# Fitting a nanobody to the toxin ParE1/3/4

The surface this nanobody covers on toxin ParE1/3/4, from Enterobacterales, combines helices with a neighbouring patch of strands and loops. The helical part offers aromatic and aliphatic side chains, while the patch beside it adds charged and polar groups.

Target sequence: MGTFTLTDDAKEDLKEVKAYSLQHWNSAITRVYLQGMRNTMQIVADNDMGIDISAETWPGILCWPYERHSFFFVRVKGVIQVIGILHQSRLPKVLLKRRPA

Starting nanobody: QLQLVESGGGLVQAGGSMRLSCAASGSISSYVSGWHRQAPGKQRELVAAIAGEATYYDDSVKGRFTISRDNTKNTVYLQMNSLKVEDTAVYYCARYSFSYPDNPVYWGQGTQVTVSS

Every verdict on binding is a prediction drawn from a modelled interface, so neither structures nor outcomes are measured. Each variant is compared with the baseline, the best design so far. Numbering runs sequentially along each chain rather than by an antibody scheme, and residues belong to the binder unless marked as the target's.

## The CDR3 loop

Q: What happens when N103G removes a side chain from CDR3?

A: The variant is less likely to bind, by the model, and is set aside. Asn103 rests against target Tyr20 and Trp25, whereas the glycine variant has no reliable pose. Losing cover for those rings, or loosening the loop, may be responsible.

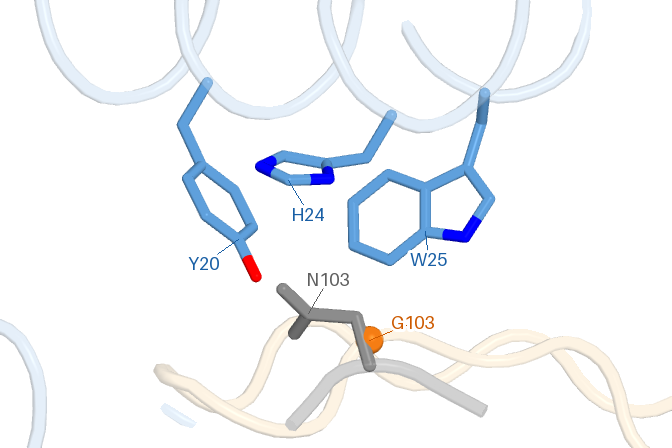
N103G beside target Tyr20, His24 and Trp25, with the old side chain gray, the new one orange and target residues blue. Only one of the repeated predictions is pictured each time, with dashes for its possible hydrogen bonds; only those that persist from model to model count as bonds in the text.

Q: How does S99G, earlier in the same loop, fare?

A: By the model, binding becomes less likely, so serine stays. Ser99 only grazes target Arg68 and His87, and the variant cannot be placed with confidence. Such light contacts explain little, though glycine's flexibility could unsettle CDR3.

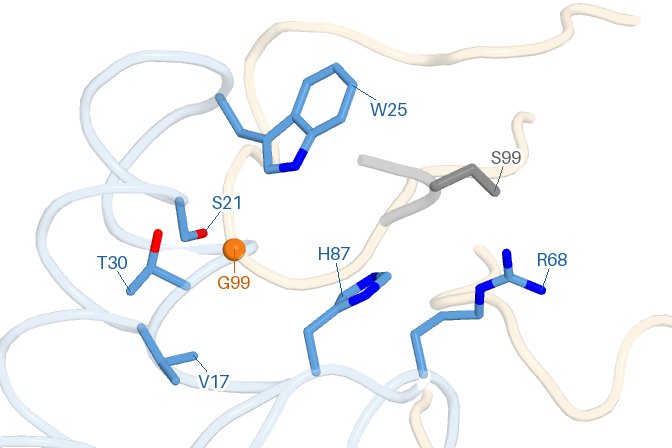
S99G laid onto the earlier design's pose, with target Val17, Ser21, Trp25, Thr30, Arg68 and His87.

Q: What follows when Y100H exchanges one CDR3 ring for another?

A: The model rates this variant less likely to bind, and the starting design remains the baseline. Tyr100 lies against target Tyr20 and His87. The smaller, more polar histidine may suit those rings poorly, but its pose is too uncertain to show new contacts.

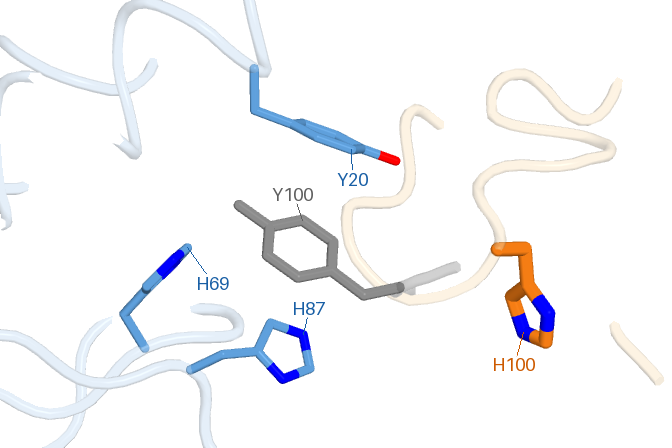
Y100H with target Tyr20, His69 and His87.

## CDR2 and the facing helix

Q: A51S adds a hydroxyl in CDR2. What is the effect?

A: The variant is far more likely to bind, by the model, and becomes the baseline. Ser51 keeps alanine's contact with target Val32 and adds a hydrogen bond to target Tyr66. Backbone hydrogen bonds also appear from Ser30 to target Arg68 and from Asn103 to target Trp25. Serine seems small enough to preserve the packing while reaching a polar partner, perhaps seating the whole nanobody better.

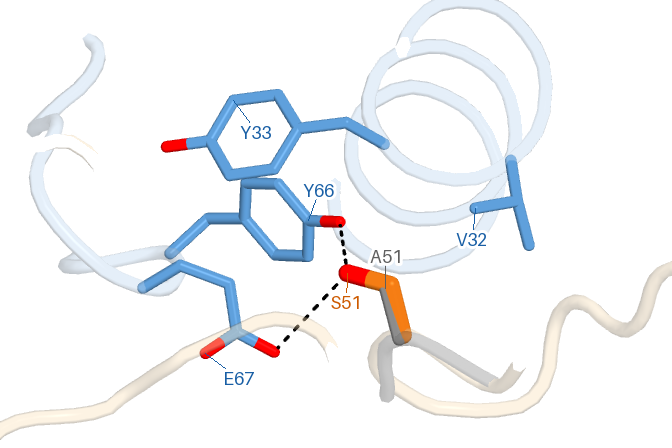
A51S with target Val32, Tyr33, Tyr66 and Glu67.

Q: What does the larger ring of Y56W do in CDR2?

A: Predicted binding is about as likely as before, so tyrosine stays. Either ring covers target Ala28 and Val32. Elsewhere, Asn103 gains a hydrogen bond to target Tyr20, while Phe98 loses contact with target Val17, Tyr20 and His69.

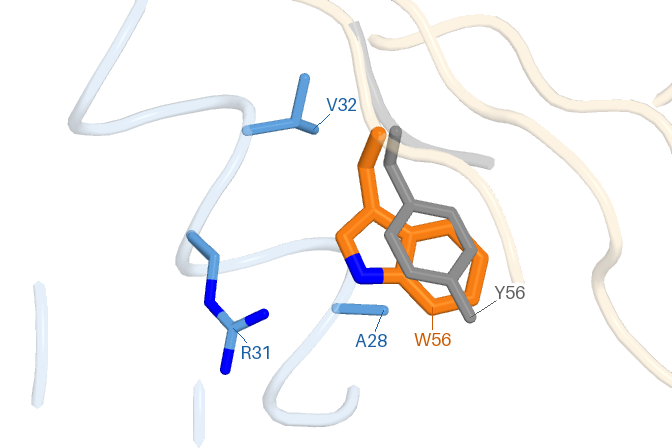
Y56W with target Ala28, Arg31 and Val32.

## CDR3 and the target's aromatic cluster

Q: S97D puts a negative charge in CDR3. How does it compare?

A: The model finds little difference, and the substitution is not kept. Serine's hydrogen bond to target Arg68 becomes a salt bridge, and Asn103 gains hydrogen bonds to target Tyr20 and His24. However, backbone hydrogen bonds from Ser30 to target Arg68 and from Pro101 to target Tyr20 disappear, possibly cancelling the gains.

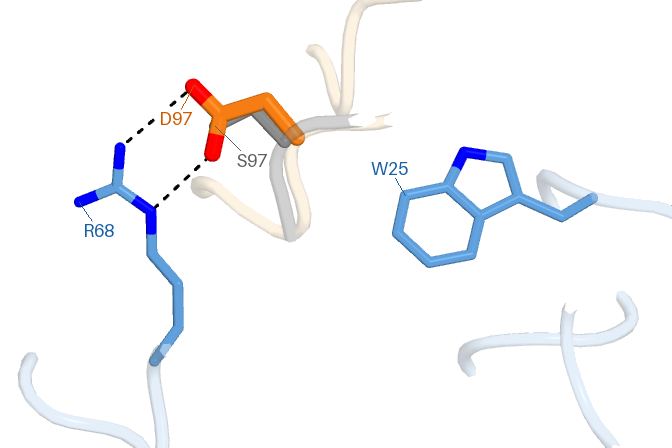
S97D with target Trp25 and Arg68.

Q: What comes of P104S, late in CDR3?

A: Binding is far less likely, by the model, so proline is retained. Pro104 has no consistent contact with the target, and Ser104 merely brushes target Trp25. Yet Phe98 loses its packing against target Val17 and Tyr20, and Pro101 its backbone hydrogen bond to that tyrosine. Proline's restricted backbone probably shapes the loop so that other residues can reach their partners.

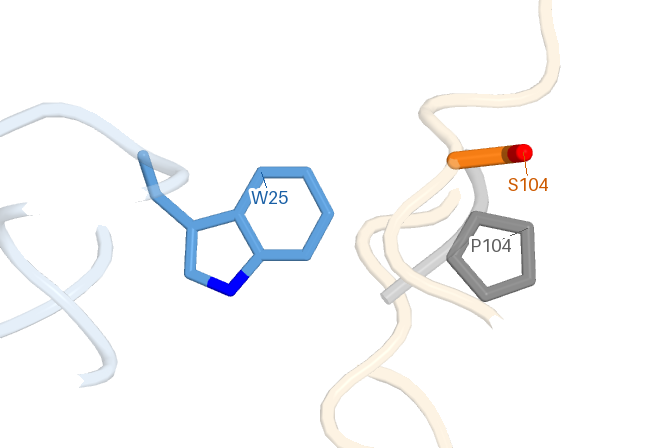
P104S with target Trp25.

Q: F98Y adds a hydroxyl to a CDR3 ring. What results?

A: The model makes this variant more likely to bind, and it is the new baseline. Like phenylalanine, Tyr98 nestles among target Val17, Tyr20, Ser21, Trp25, Tyr33, Arg68 and His69, with a backbone hydrogen bond to target His87. It now also packs against that histidine and hydrogen-bonds to the backbone of target Val17. The hydroxyl appears to find a polar partner without costing the ring its fit.

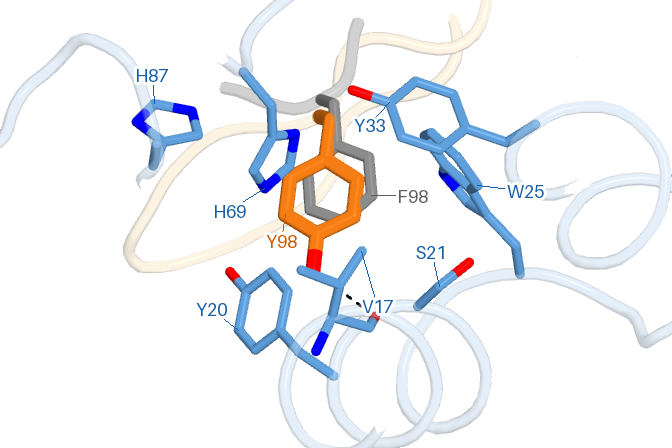
F98Y among target Val17, Tyr20, Ser21, Trp25, Tyr33, His69 and His87.

Q: How does P101Y, in the middle of CDR3, turn out?

A: The variant is predicted less likely to bind and is dropped. Pro101 makes a backbone hydrogen bond to target Tyr20, while Tyr101 finds no lasting contact. The turn that proline favors may matter more here than added aromatic surface.

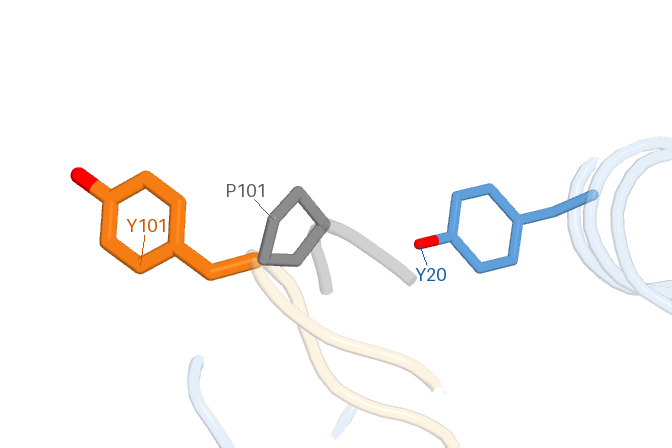
P101Y with target Tyr20.

Q: What if N103L replaces a CDR3 amide with a hydrophobic group?

A: By the model, binding is more likely, and Leu103 joins the baseline. Both residues contact target Tyr20, His24 and Trp25 and make a backbone hydrogen bond to that tryptophan. Leucine is similar in size but cheaper to remove from water, which plausibly suits these rings. The gain comes despite Gly52 losing its backbone hydrogen bond to target Glu67.

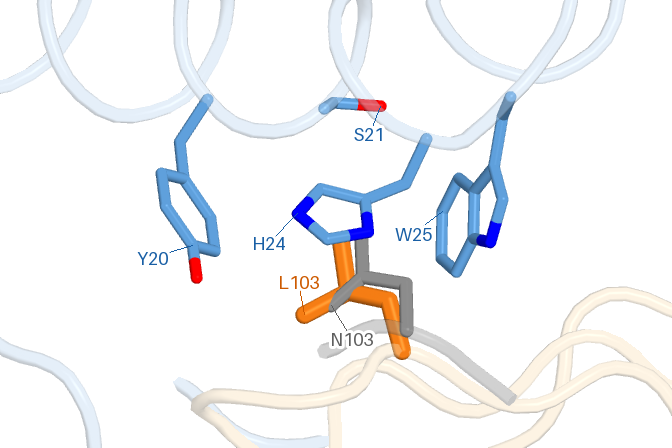
N103L with target Tyr20, Ser21, His24 and Trp25.

## The edges of the interface

Q: How does Y56W in CDR2 behave on this baseline?

A: The variant is about equally likely to bind, by the model, and is not adopted. Tyr56 here touches target Ala28, and tryptophan reaches target Val32 as well. The extra contact brings no evident benefit.

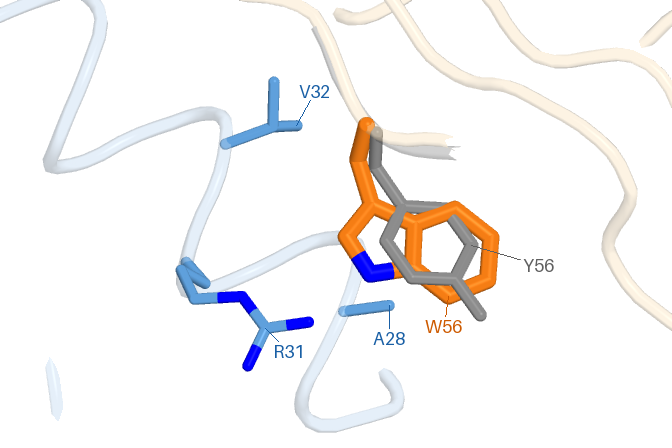
Y56W beside target Ala28, Arg31 and Val32.

Q: What does V105L, a longer side chain at the end of CDR3, do?

A: The predicted likelihood of binding hardly moves, and valine stays. Val105 only skims target Trp25, and leucine makes no stable contact, so little seems to be at stake.

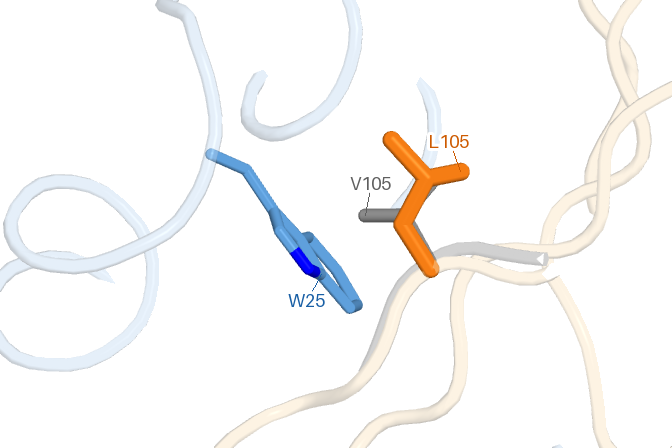
V105L with target Trp25.

## Across the binding loops

Q: What happens when E53T in CDR2 is paired with Y100L in CDR3?

A: Together they make the nanobody more likely to bind, by the model, and both are carried forward. Glu53 scarcely reaches target Asn39 and Ile43, whereas Thr53 hydrogen-bonds to that asparagine. Leu100 keeps tyrosine's packing against target Tyr20 and His87. The salt bridge from framework Arg69 to target Glu67 is lost. The new hydrogen bond or the more hydrophobic contact could explain the gain, but neither substitution is tested alone.

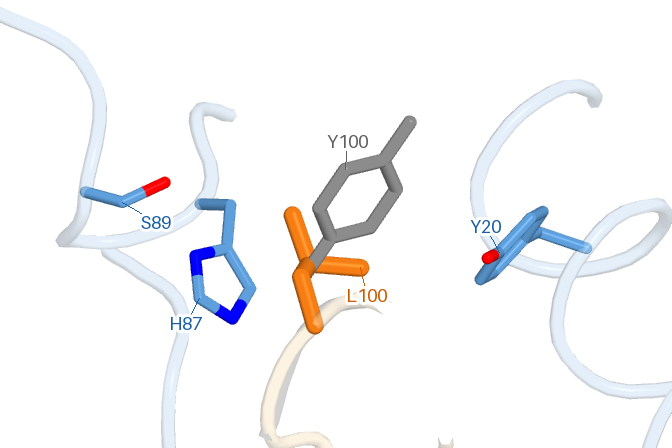
Y100L with target Tyr20, His87 and Ser89.

Q: What about V32M in CDR1 together with S99G in CDR3?

A: The pair is far less likely to bind in the model, and neither is kept. Met32 retains valine's contacts with target Ile29 and Tyr33 and adds target Val32. Gly99 trades serine's faint contacts for a backbone hydrogen bond to target Tyr20. Gly52 and Arg69 regain their links to target Glu67, and Asp102 forms a salt bridge with target Arg68.

Meanwhile, framework Leu46 leaves target Ile29, and Leu100 leaves target Tyr20 and His87. The lost packing seems to outweigh the polar gains. S99G was unfavorable alone on the starting design, but its share here is unknown.

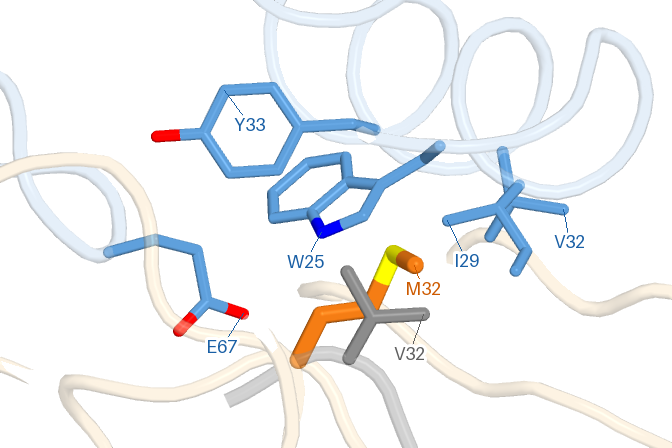
Binder V32M with target Trp25, Ile29, Val32, Tyr33 and Glu67.

## Around target Trp25

Q: L103Y introduces a ring in CDR3. How does it fare?

A: Modelled binding becomes less likely, so leucine remains. Tyr103 still meets target Tyr20, His24 and Trp25, but the backbone hydrogen bond to that tryptophan is gone, and Tyr98 loses contact with target Tyr20. The bulkier side chain may push the loop out of position.

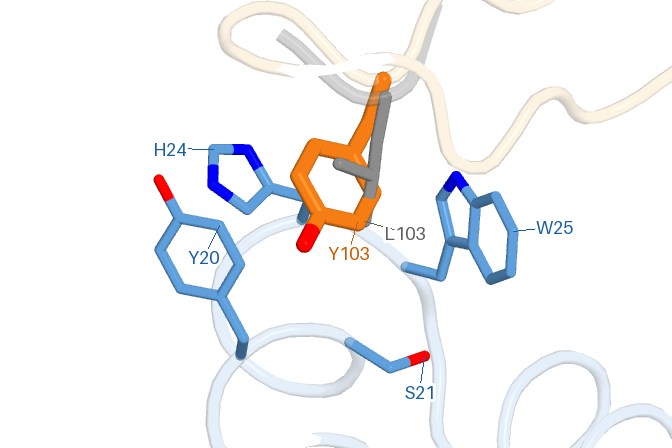
L103Y with target Tyr20, Ser21, His24 and Trp25.

Q: What does V105L in CDR3 do on the current baseline?

A: The model again finds binding about as likely, and the baseline stands. Valine's slight touch on target Trp25 gives way to no steady contact. Binder Val32 now reaches that tryptophan and Arg69 pairs with target Glu67, without shifting the outcome.

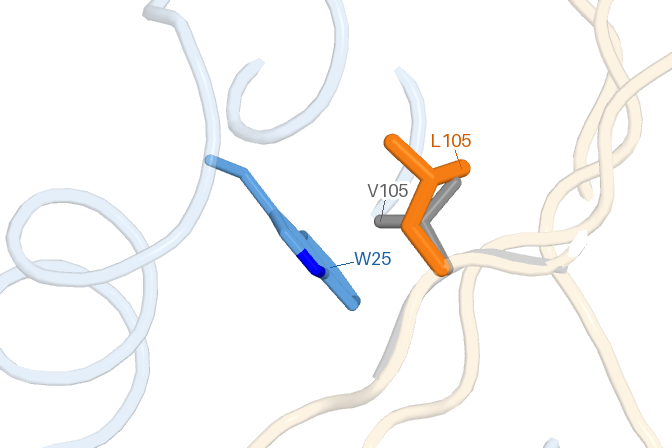
V105L beside target Trp25.

Q: Y96L swaps a ring for an aliphatic side chain early in CDR3. What follows?

A: The variant is far less likely to bind, by the model, and is discarded. Leu96 contacts target Trp25 and Ile29, as tyrosine does, but its neighbours change. Binder Val32 loses target Ile29, and Tyr98 gives up its packing and hydrogen bond with target Val17, bonding to target Ser21 instead. New contacts from Val105 to target Trp25 and from Gly52 to target Glu67 do not compensate. The broad ring may keep the surrounding residues aligned.

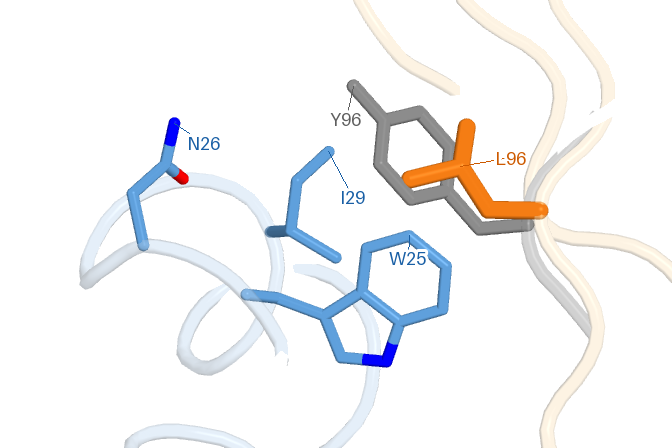
Y96L with target Trp25, Asn26 and Ile29.

Q: How does Y96I, which branches closer to the backbone, compare with the baseline?

A: It too is predicted far less likely to bind, so Tyr96 stays. Ile96 keeps the contacts with target Trp25 and Ile29, and Val105 gains that tryptophan. Again binder Val32 loses target Ile29, and Tyr98 switches its hydrogen bond to target Ser21 and leaves target Val17. The repeated pattern suggests that hydrophobicity alone cannot replace tyrosine's size and shape.

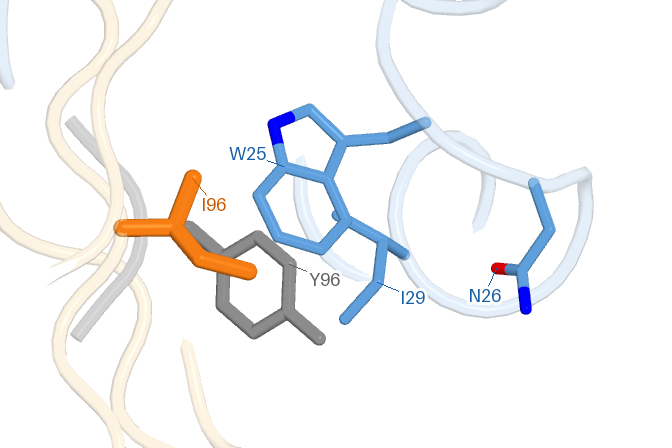
Y96I with target Trp25, Asn26 and Ile29.

## CDR2 beside target Glu67

Q: What results from G52D, which adds an acidic side chain to CDR2?

A: By the model, the variant is less likely to bind, and glycine is retained. Gly52 lightly touches target Tyr66 and Glu67. Asp52 makes a backbone hydrogen bond to that glutamate, but Ser51 loses its own hydrogen bond to it, along with its packing against target Val32. Crowding or repulsion between the acids may disturb the turn.

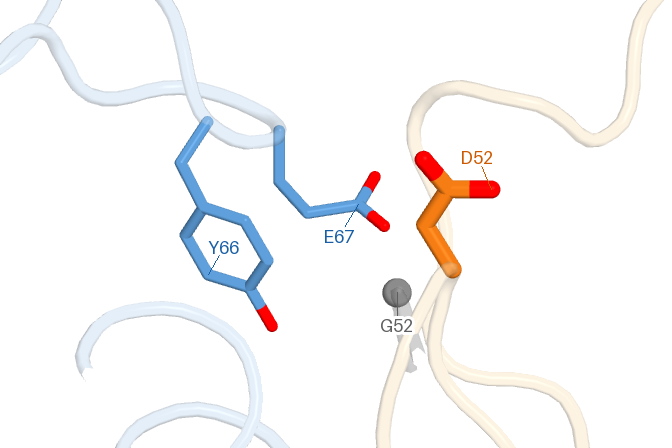
G52D with target Tyr66 and Glu67.

## The whole interface

The best design carries A51S, E53T, F98Y, Y100L and N103L. By the model, it is far more likely to bind than the starting nanobody, and its interface is predicted with confidence.

Final sequence: QLQLVESGGGLVQAGGSMRLSCAASGSISSYVSGWHRQAPGKQRELVAAISGTATYYDDSVKGRFTISRDNTKNTVYLQMNSLKVEDTAVYYCARYSYSLPDLPVYWGQGTQVTVSS

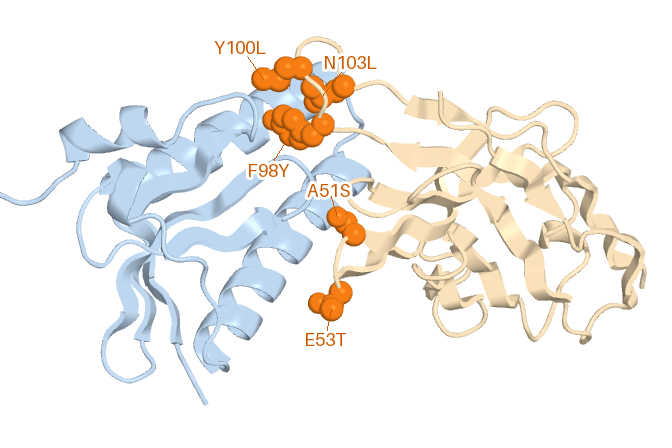
The final complex, with the target pale blue, the binder pale orange and side chains that differ from the start as orange spheres.

The predictions favor a CDR3 that fits closely into the target's aromatic cluster. Tyrosine at 98 is central, packing among the rings and hydrogen-bonding to the backbone of target Val17. Tyrosine at 96 covers target Trp25 and Ile29, with binder Val32 and Leu46 also meeting that isoleucine. Position 103 does best with a medium-sized hydrophobic side chain, leucine, and position 100 accommodates tyrosine or leucine against target Tyr20 and His87.

In CDR2 they favor small residues: serine at 51 to hydrogen-bond with target Tyr66 and Glu67, and glycine at 52. Threonine at 53 reaches target Asn39, though its benefit is seen only together with Leu100.

They argue against replacing Pro101 or Pro104, and against glycine at 99 or 103, histidine at 100, tyrosine at 103, leucine or isoleucine at 96, and aspartate at 52. Extra bulk at 56 or 105 and a negative charge at 97 offer no clear predicted gain. On this surface, a new contact seems most useful when the packing around it survives.